The binder covered a largely nonpolar surface formed by helices and an adjoining loop of the target, an SCP2 domain-containing protein from Bacillales.

Target: MSEQVTNASLAEIKQYIEKELNENPAPIADVNVVYQFDLTGDEEDSFQLQLNGGQAKVVPTSETTADCTLVMSADSFRKFLTGKLSGTVAFMTGKLKIKGELAKAMKLEQILKQYNING

Starting minibinder: QNPADQVLALGLVTPEDKREFIAEAAEYAGDPRVRRVLRRYRRGEYASEREFLRELYRVHSDVVANQ

Structure prediction before any mutation:
């Protein structure tokens, strides 16, 4: 995941996230949260990771209200996904802004770590 | 509530997070305020890790805001 995600397009990353989470739904089986990512900088984008009952959907942001919105650069997003940027440190250093509960954003990080090299 | 207080109250700072944050702040060690906080930490002059991290956050935020 990490090397492939680091160099992948956003479209490839979205596809990869959706595929990985649905192929191994145990870590998200009891998670019912709509996460939104507002990516800034050279690769501006906005999309939602919708987790519901062990299923994951990655969709363009629309009228669905997110429970937690993570605002970061696309570079930070790739580092966050690959474990190269701690969500806690990113939040403290201003690389990550959160609309909603901090605990939900940190939960997502813990979930995604289960799909990393050893997950 | 500022981000440092939120993460500290929730107990979300691991030893690895602390090291990463110090490394990030050290990139701004050209500013004497950052240097002073890091020097005080190395000398054991903070009463607690929480006091250190809160001050490092405040100084780093001020320095970054002025970039």

All structures were computed, and the effect of each swap was inferred from those predictions rather than measured.

At the start, binder helix 1 and the following loop lay against target T88, F91, M92, L102 and M106. Helices 2 and 4 met target residues between S86 and K95. Each mutant was made from the incumbent, the best design so far, and its swaps were carried forward only if it replaced that design.

## Mutant 1: K18L+F21Y

The sequence containing K18L+F21Y was predicted to bind far more tightly than the start and became the incumbent. In binder helix 2, Y21 touched target V89, M92 and T93 as phenylalanine had, while position 18 made no steady contact before or after. Binder L12 lost its backbone hydrogen bond to target T88. These contacts did not explain the gain, and neither swap could be credited alone.

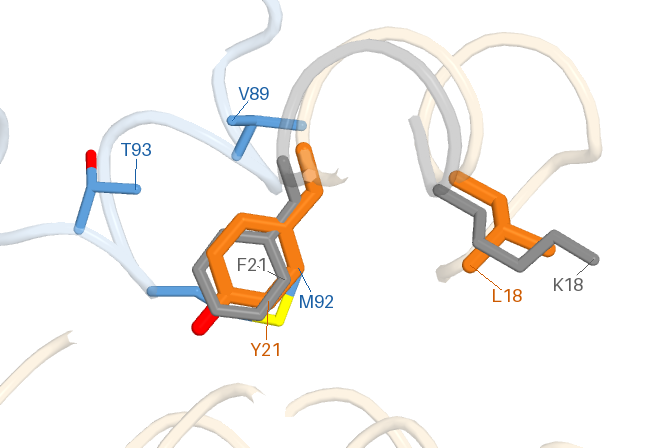
F21Y and K18L are shown with target V89, M92 and T93, with old side chains gray, new ones orange and target residues blue. These views use one predicted model apiece and draw its polar contacts as dashes; the description keeps to bonds found in a majority of the models.

## Mutant 2: H60R

The H60R variant was expected to bind more tightly than the incumbent and replaced it, retaining K18L+F21Y. In helix 4, arginine lay against target T93, as histidine had. Binder E24 also reached T93, L12 regained its hydrogen bond, and D17 left target V89. The longer, flexible side chain may have let this region settle more favorably.

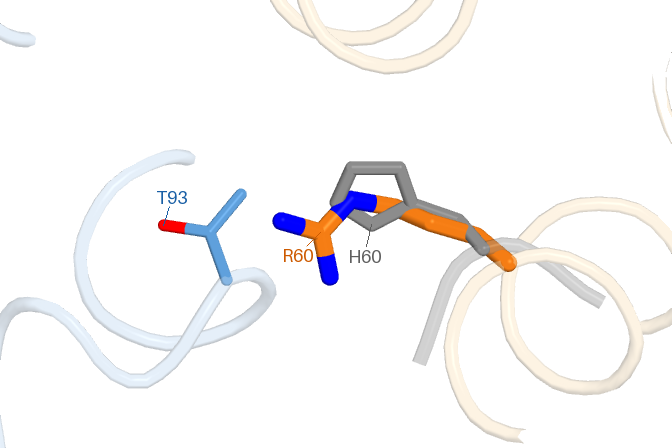
H60R is shown beside target T93.

## Mutant 3: P3M+E24L

For P3M+E24L, predicted binding was sharply down. In the incumbent, P3 in helix 1 met target F91 and E24 in helix 2 met target T93. The mutant could not be placed reliably on the target, leaving the cause unresolved.

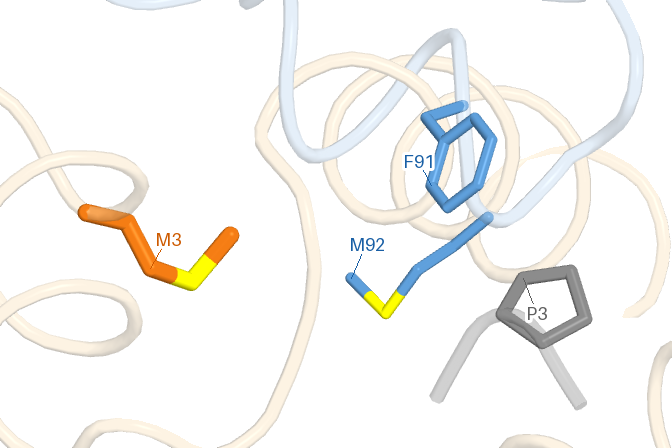
P3M is overlaid on the earlier pose, near target F91 and M92.

## Mutant 4: D17M+R60H

The sequence containing D17M+R60H was predicted to bind more loosely. Methionine in helix 2 still touched target T88 but lacked the aspartate's hydrogen bond to target S86. Position 60 stayed against target T93, and binder A4, L10 and E20 gained contacts. Undoing the favorable H60R could itself have explained the decline, so the cost of D17M remained uncertain.

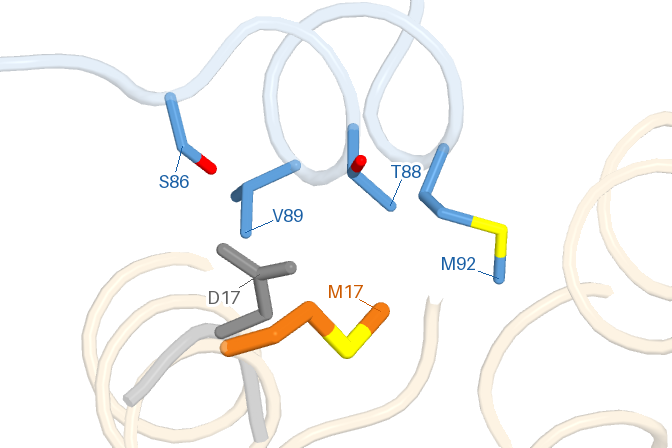
D17M is shown with target S86, T88, V89 and M92.

## Mutant 5: V7A+Y21F

The V7A+Y21F variant was expected to bind about as well as the incumbent, which was retained. V7 in helix 1 had rested against target T88, F91 and M92, whereas alanine only grazed T88, M92 and L102. Binder F21 kept the tyrosine's contacts. Unless the swaps offset each other, neither the valine's bulk nor the tyrosine's hydroxyl was essential.

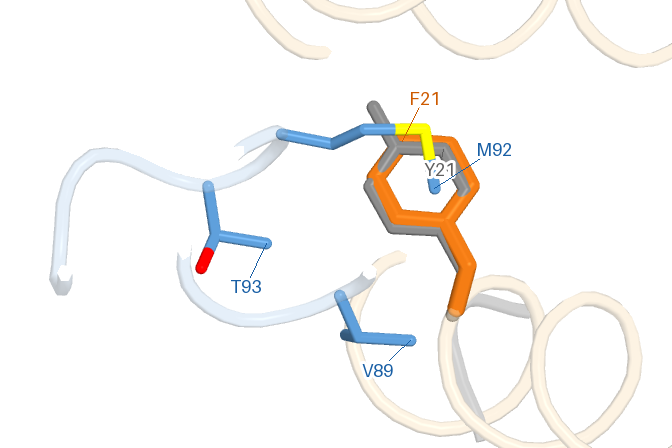
Y21F is shown with target V89, M92 and T93.

## Mutant 6: A4M+E20F

For A4M+E20F, computed binding was down. Methionine in helix 1 met target M92 more fully than alanine, but binder L53 and Y57 lost contact with that residue. F20 in helix 2 still touched target V89 but could not reproduce the glutamate's hydrogen bond to the target S86 backbone. Either that loss or competition for M92 may have mattered.

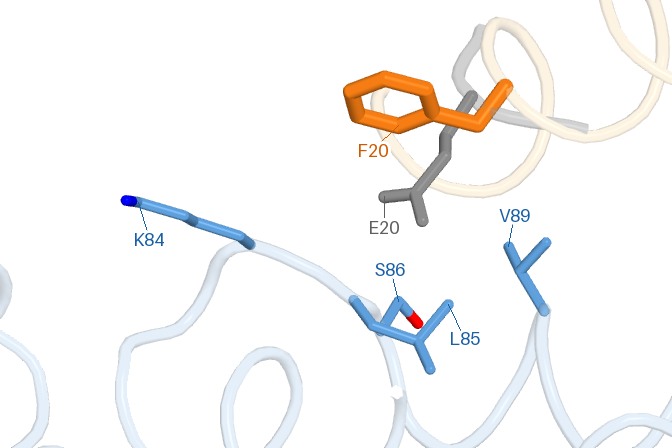
E20F is shown with target K84, L85, S86 and V89.

## Mutant 7: L10P

The sequence containing L10P was predicted to bind far more loosely. Binder L10 had rested against target L102, and no dependable arrangement emerged after the swap. Proline lacks a backbone amide hydrogen, so it probably disturbed helix 1 as well as removing a contact between leucines.

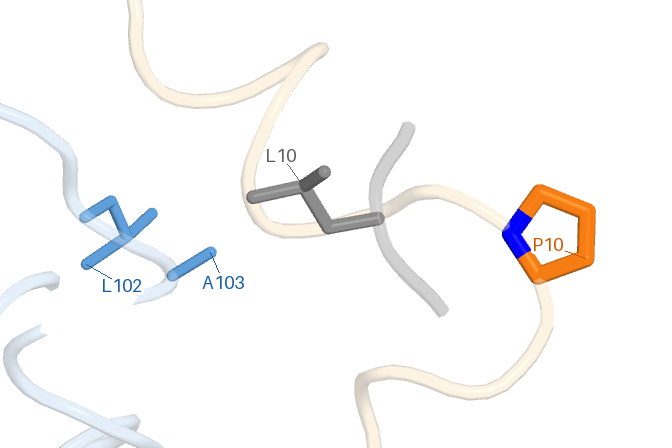
L10P is overlaid on the earlier pose, near target L102 and A103.

## Mutant 8: A4F+D17Q

The A4F+D17Q variant was expected to bind much less tightly than the incumbent. Its placement was too uncertain to assign contacts. Phenylalanine may have crowded target M92, which alanine had only brushed, or the longer, neutral glutamine may have failed to replace aspartate at target S86 and T88.

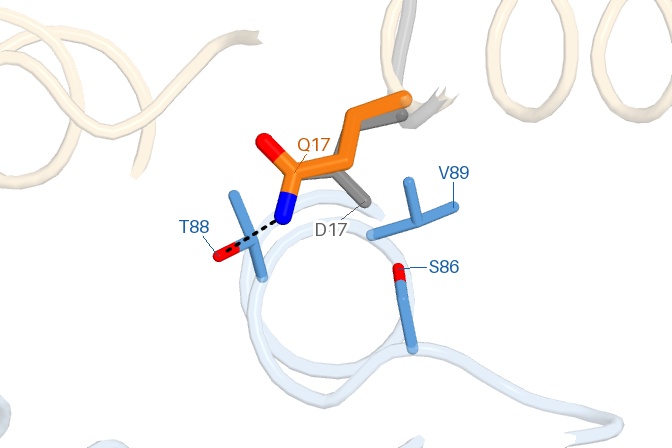
D17Q is shown with target S86, T88 and V89.

## Mutant 9: Q6W+L12F

For Q6W+L12F, modelled binding fell steeply. Position 6 in helix 1 exchanged target F91 for L102. In the binder loop, F12 kept the backbone hydrogen bond to target T88 and the contact with M106, but lost L102. The larger rings may have fitted this nonpolar patch poorly, although their effects were not separated.

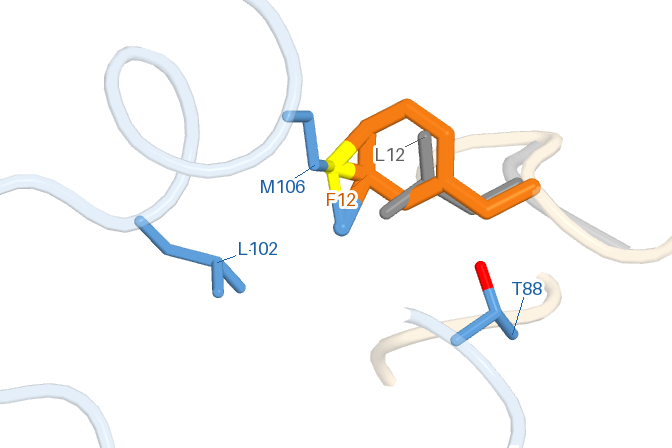
L12F is shown with target T88, L102 and M106.

## Mutant 10: Y57E

The sequence containing Y57E was predicted to bind much more loosely. Y57 in helix 4 had covered target M92, and the mutant had no well-defined position on the target. A charged carboxylate was probably a poor substitute for an aromatic ring against methionine.

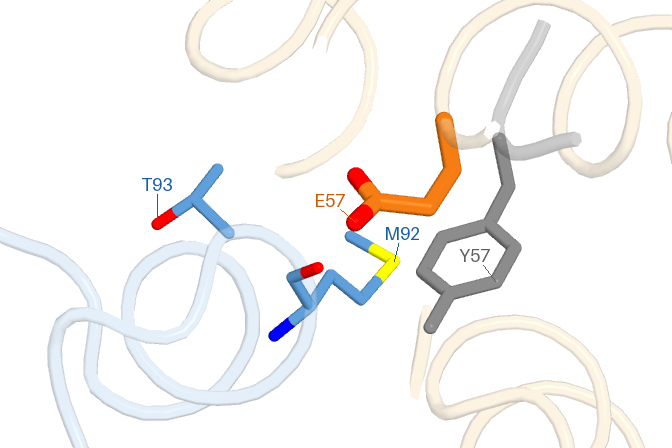
Y57E is shown with target M92 and T93.

## Mutant 11: L12E+E20N

The L12E+E20N variant was expected to bind far less tightly than the incumbent. Binder E12 only skimmed target T88, losing the hydrogen bond and the leucine's contacts with target L102 and M106. The shorter N20 no longer held target S86 or V89. Both the nonpolar and the polar losses may have contributed.

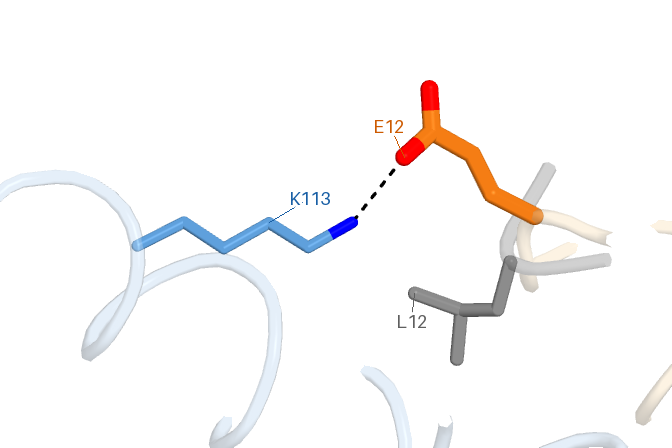
L12E is shown with target K113, with the old binder overlaid on the new pose.

## Mutant 12: A4E+Y21F

For A4E+Y21F, predicted binding was down. Binder F21 kept the ring's contacts, but E4 lost the alanine's light touch on target M92 and the binder shifted. Its Q1 and D5 replaced P3 and V7 against target F91. Because Y21F had been tolerated alongside V7A, the new charge was the likelier cause, though it was not tested alone.

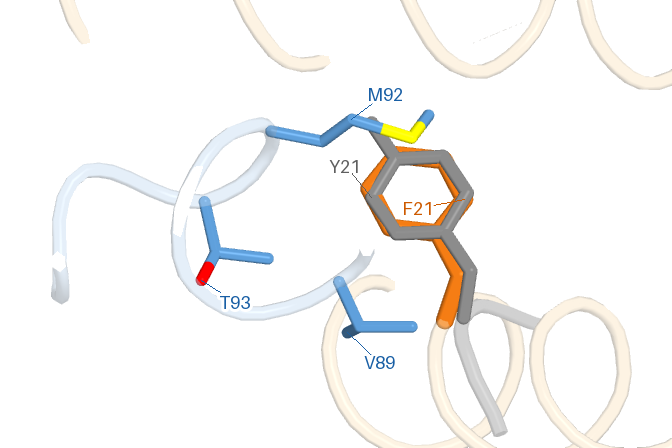
Y21F is shown beside target V89, M92 and T93.

## Mutant 13: E20G+Y21E

The sequence containing E20G+Y21E was computed to bind far more loosely. No reliable complex emerged. Glycine removed the side chain that had bonded to target S86 and may have loosened helix 2, while glutamate put a charge where a ring had covered target V89, M92 and T93.

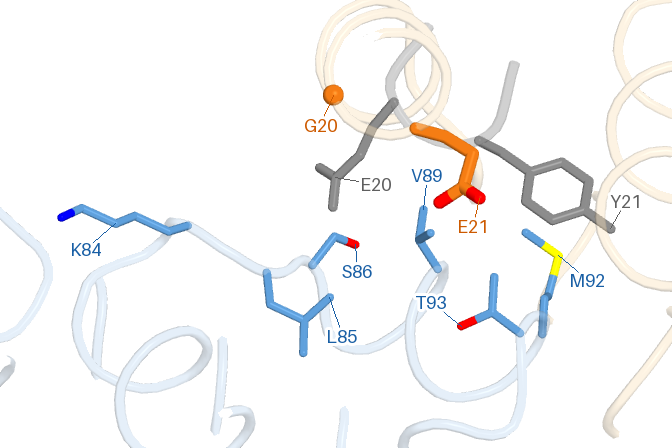
Y21E and E20G are shown with target K84, L85, S86, V89, M92 and T93.

## Mutant 14: L10G+E20R

The L10G+E20R variant was expected to bind much less tightly than the incumbent. Its position on the target was unresolved. Glycine offered no side chain to target L102, and arginine reversed the charge near target S86 and K84, so either swap was a plausible cause.

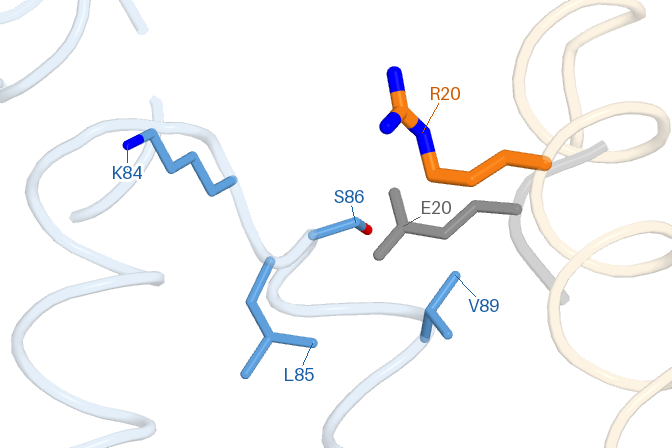
E20R is overlaid on the earlier pose, near target K84, L85, S86 and V89.

## Mutant 15: P3V+R60M

For P3V+R60M, computed binding was sharply down. Binder P3 and R60 had met target F91 and T93, respectively, but the mutant's contacts could not be established. Loss of the proline's rigidity or the arginine's polar tip may have contributed.

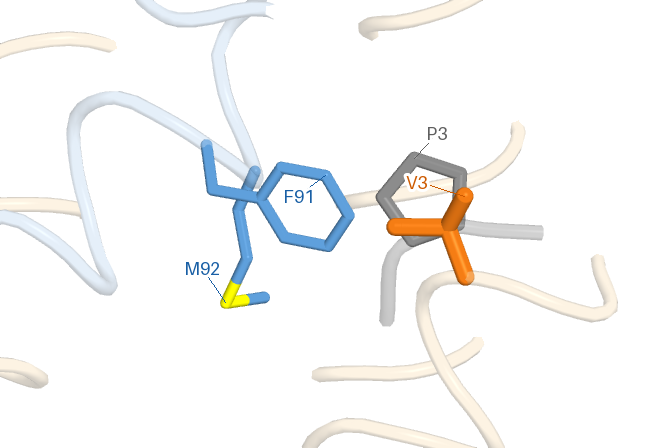
P3V is shown with target F91 and M92.

## Mutant 16: P3V+A4Y

The sequence containing P3V+A4Y was predicted to bind far more loosely. Binder V3 still touched target F91, and Y4 leaned against target M92 while binder L53 lost its contact there. This resembled A4M+E20F and suggested crowding, although a cost from replacing proline was also possible.

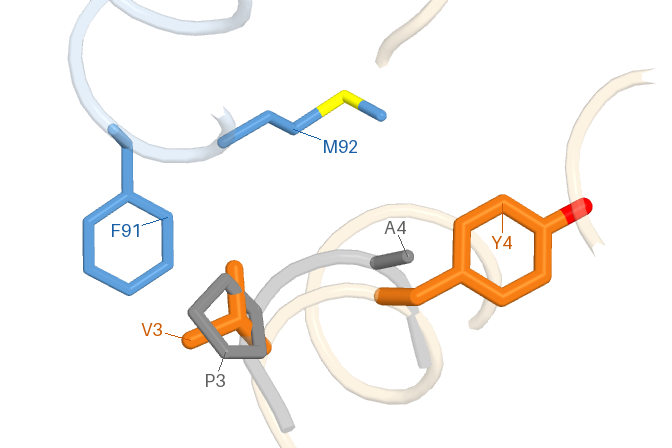
P3V and A4Y are shown with target F91 and M92.

## Mutant 17: L12E+R60H

The L12E+R60H variant was expected to bind far less tightly than the incumbent. Binder H60 still met target T93, but E12 again lost target L102, M106 and the hydrogen bond to T88. The recurrence suggested that a charge suited this nonpolar patch poorly, with the reversal of H60R probably adding to the loss.

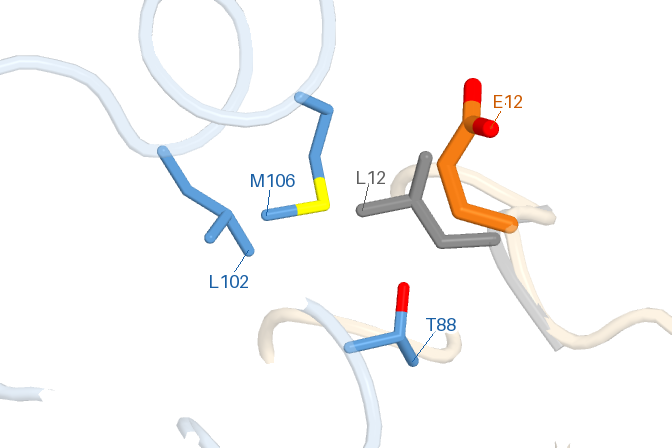
L12E is shown with target T88, L102 and M106.

## Mutant 18: L10F

For L10F, modelled binding was down. Despite its size, phenylalanine only grazed target L102, where leucine had sat closely. The flat ring apparently fitted less well than a branched aliphatic chain.

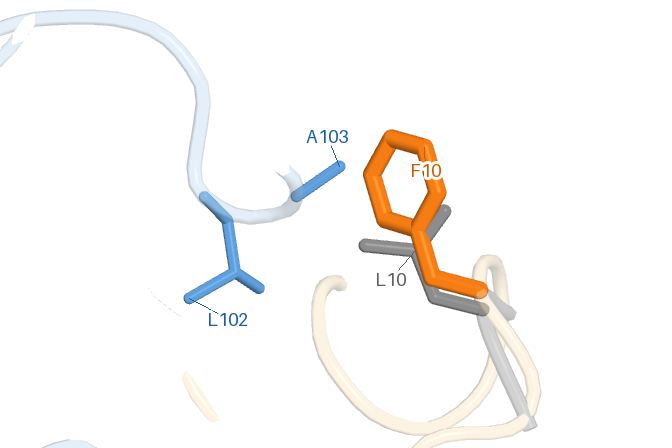
L10F is shown with target L102 and A103.

## The resulting design and the target's preferences

The best design was mutant 2, carrying K18L+F21Y+H60R. It was predicted to bind far more tightly than the start, with a confidently modelled interface.

Final sequence: QNPADQVLALGLVTPEDLREYIAEAAEYAGDPRVRRVLRRYRRGEYASEREFLRELYRVRSDVVANQ

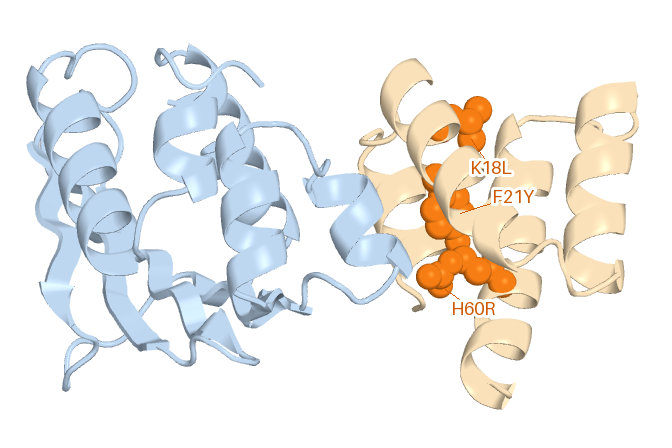
The final complex is shown with the target pale blue, the binder pale orange and side chains that differ from the start as orange spheres.

The predictions favored nonpolar coverage by side chains of the appropriate shape: leucines at binder positions 10 and 12 against the target L102 and M106 patch, an aromatic ring at 21 over target V89, M92 and T93, and binder L53 and Y57 against M92. Beside target T93, arginine was preferred to histidine at binder position 60. Single swaps supported the choices at 10, 57 and 60.

Paired swaps gave less direct support for keeping binder D17 and E20 as hydrogen-bond partners of target S86, binder P3 against target F91, and a small residue at position 4. The predictions disfavored proline or phenylalanine at binder position 10 and glutamate at 57. With less certainty, they also argued against glutamate at 4, 12 or 21, glycine in the contacting helices, and added bulk at 4, 6 or 12.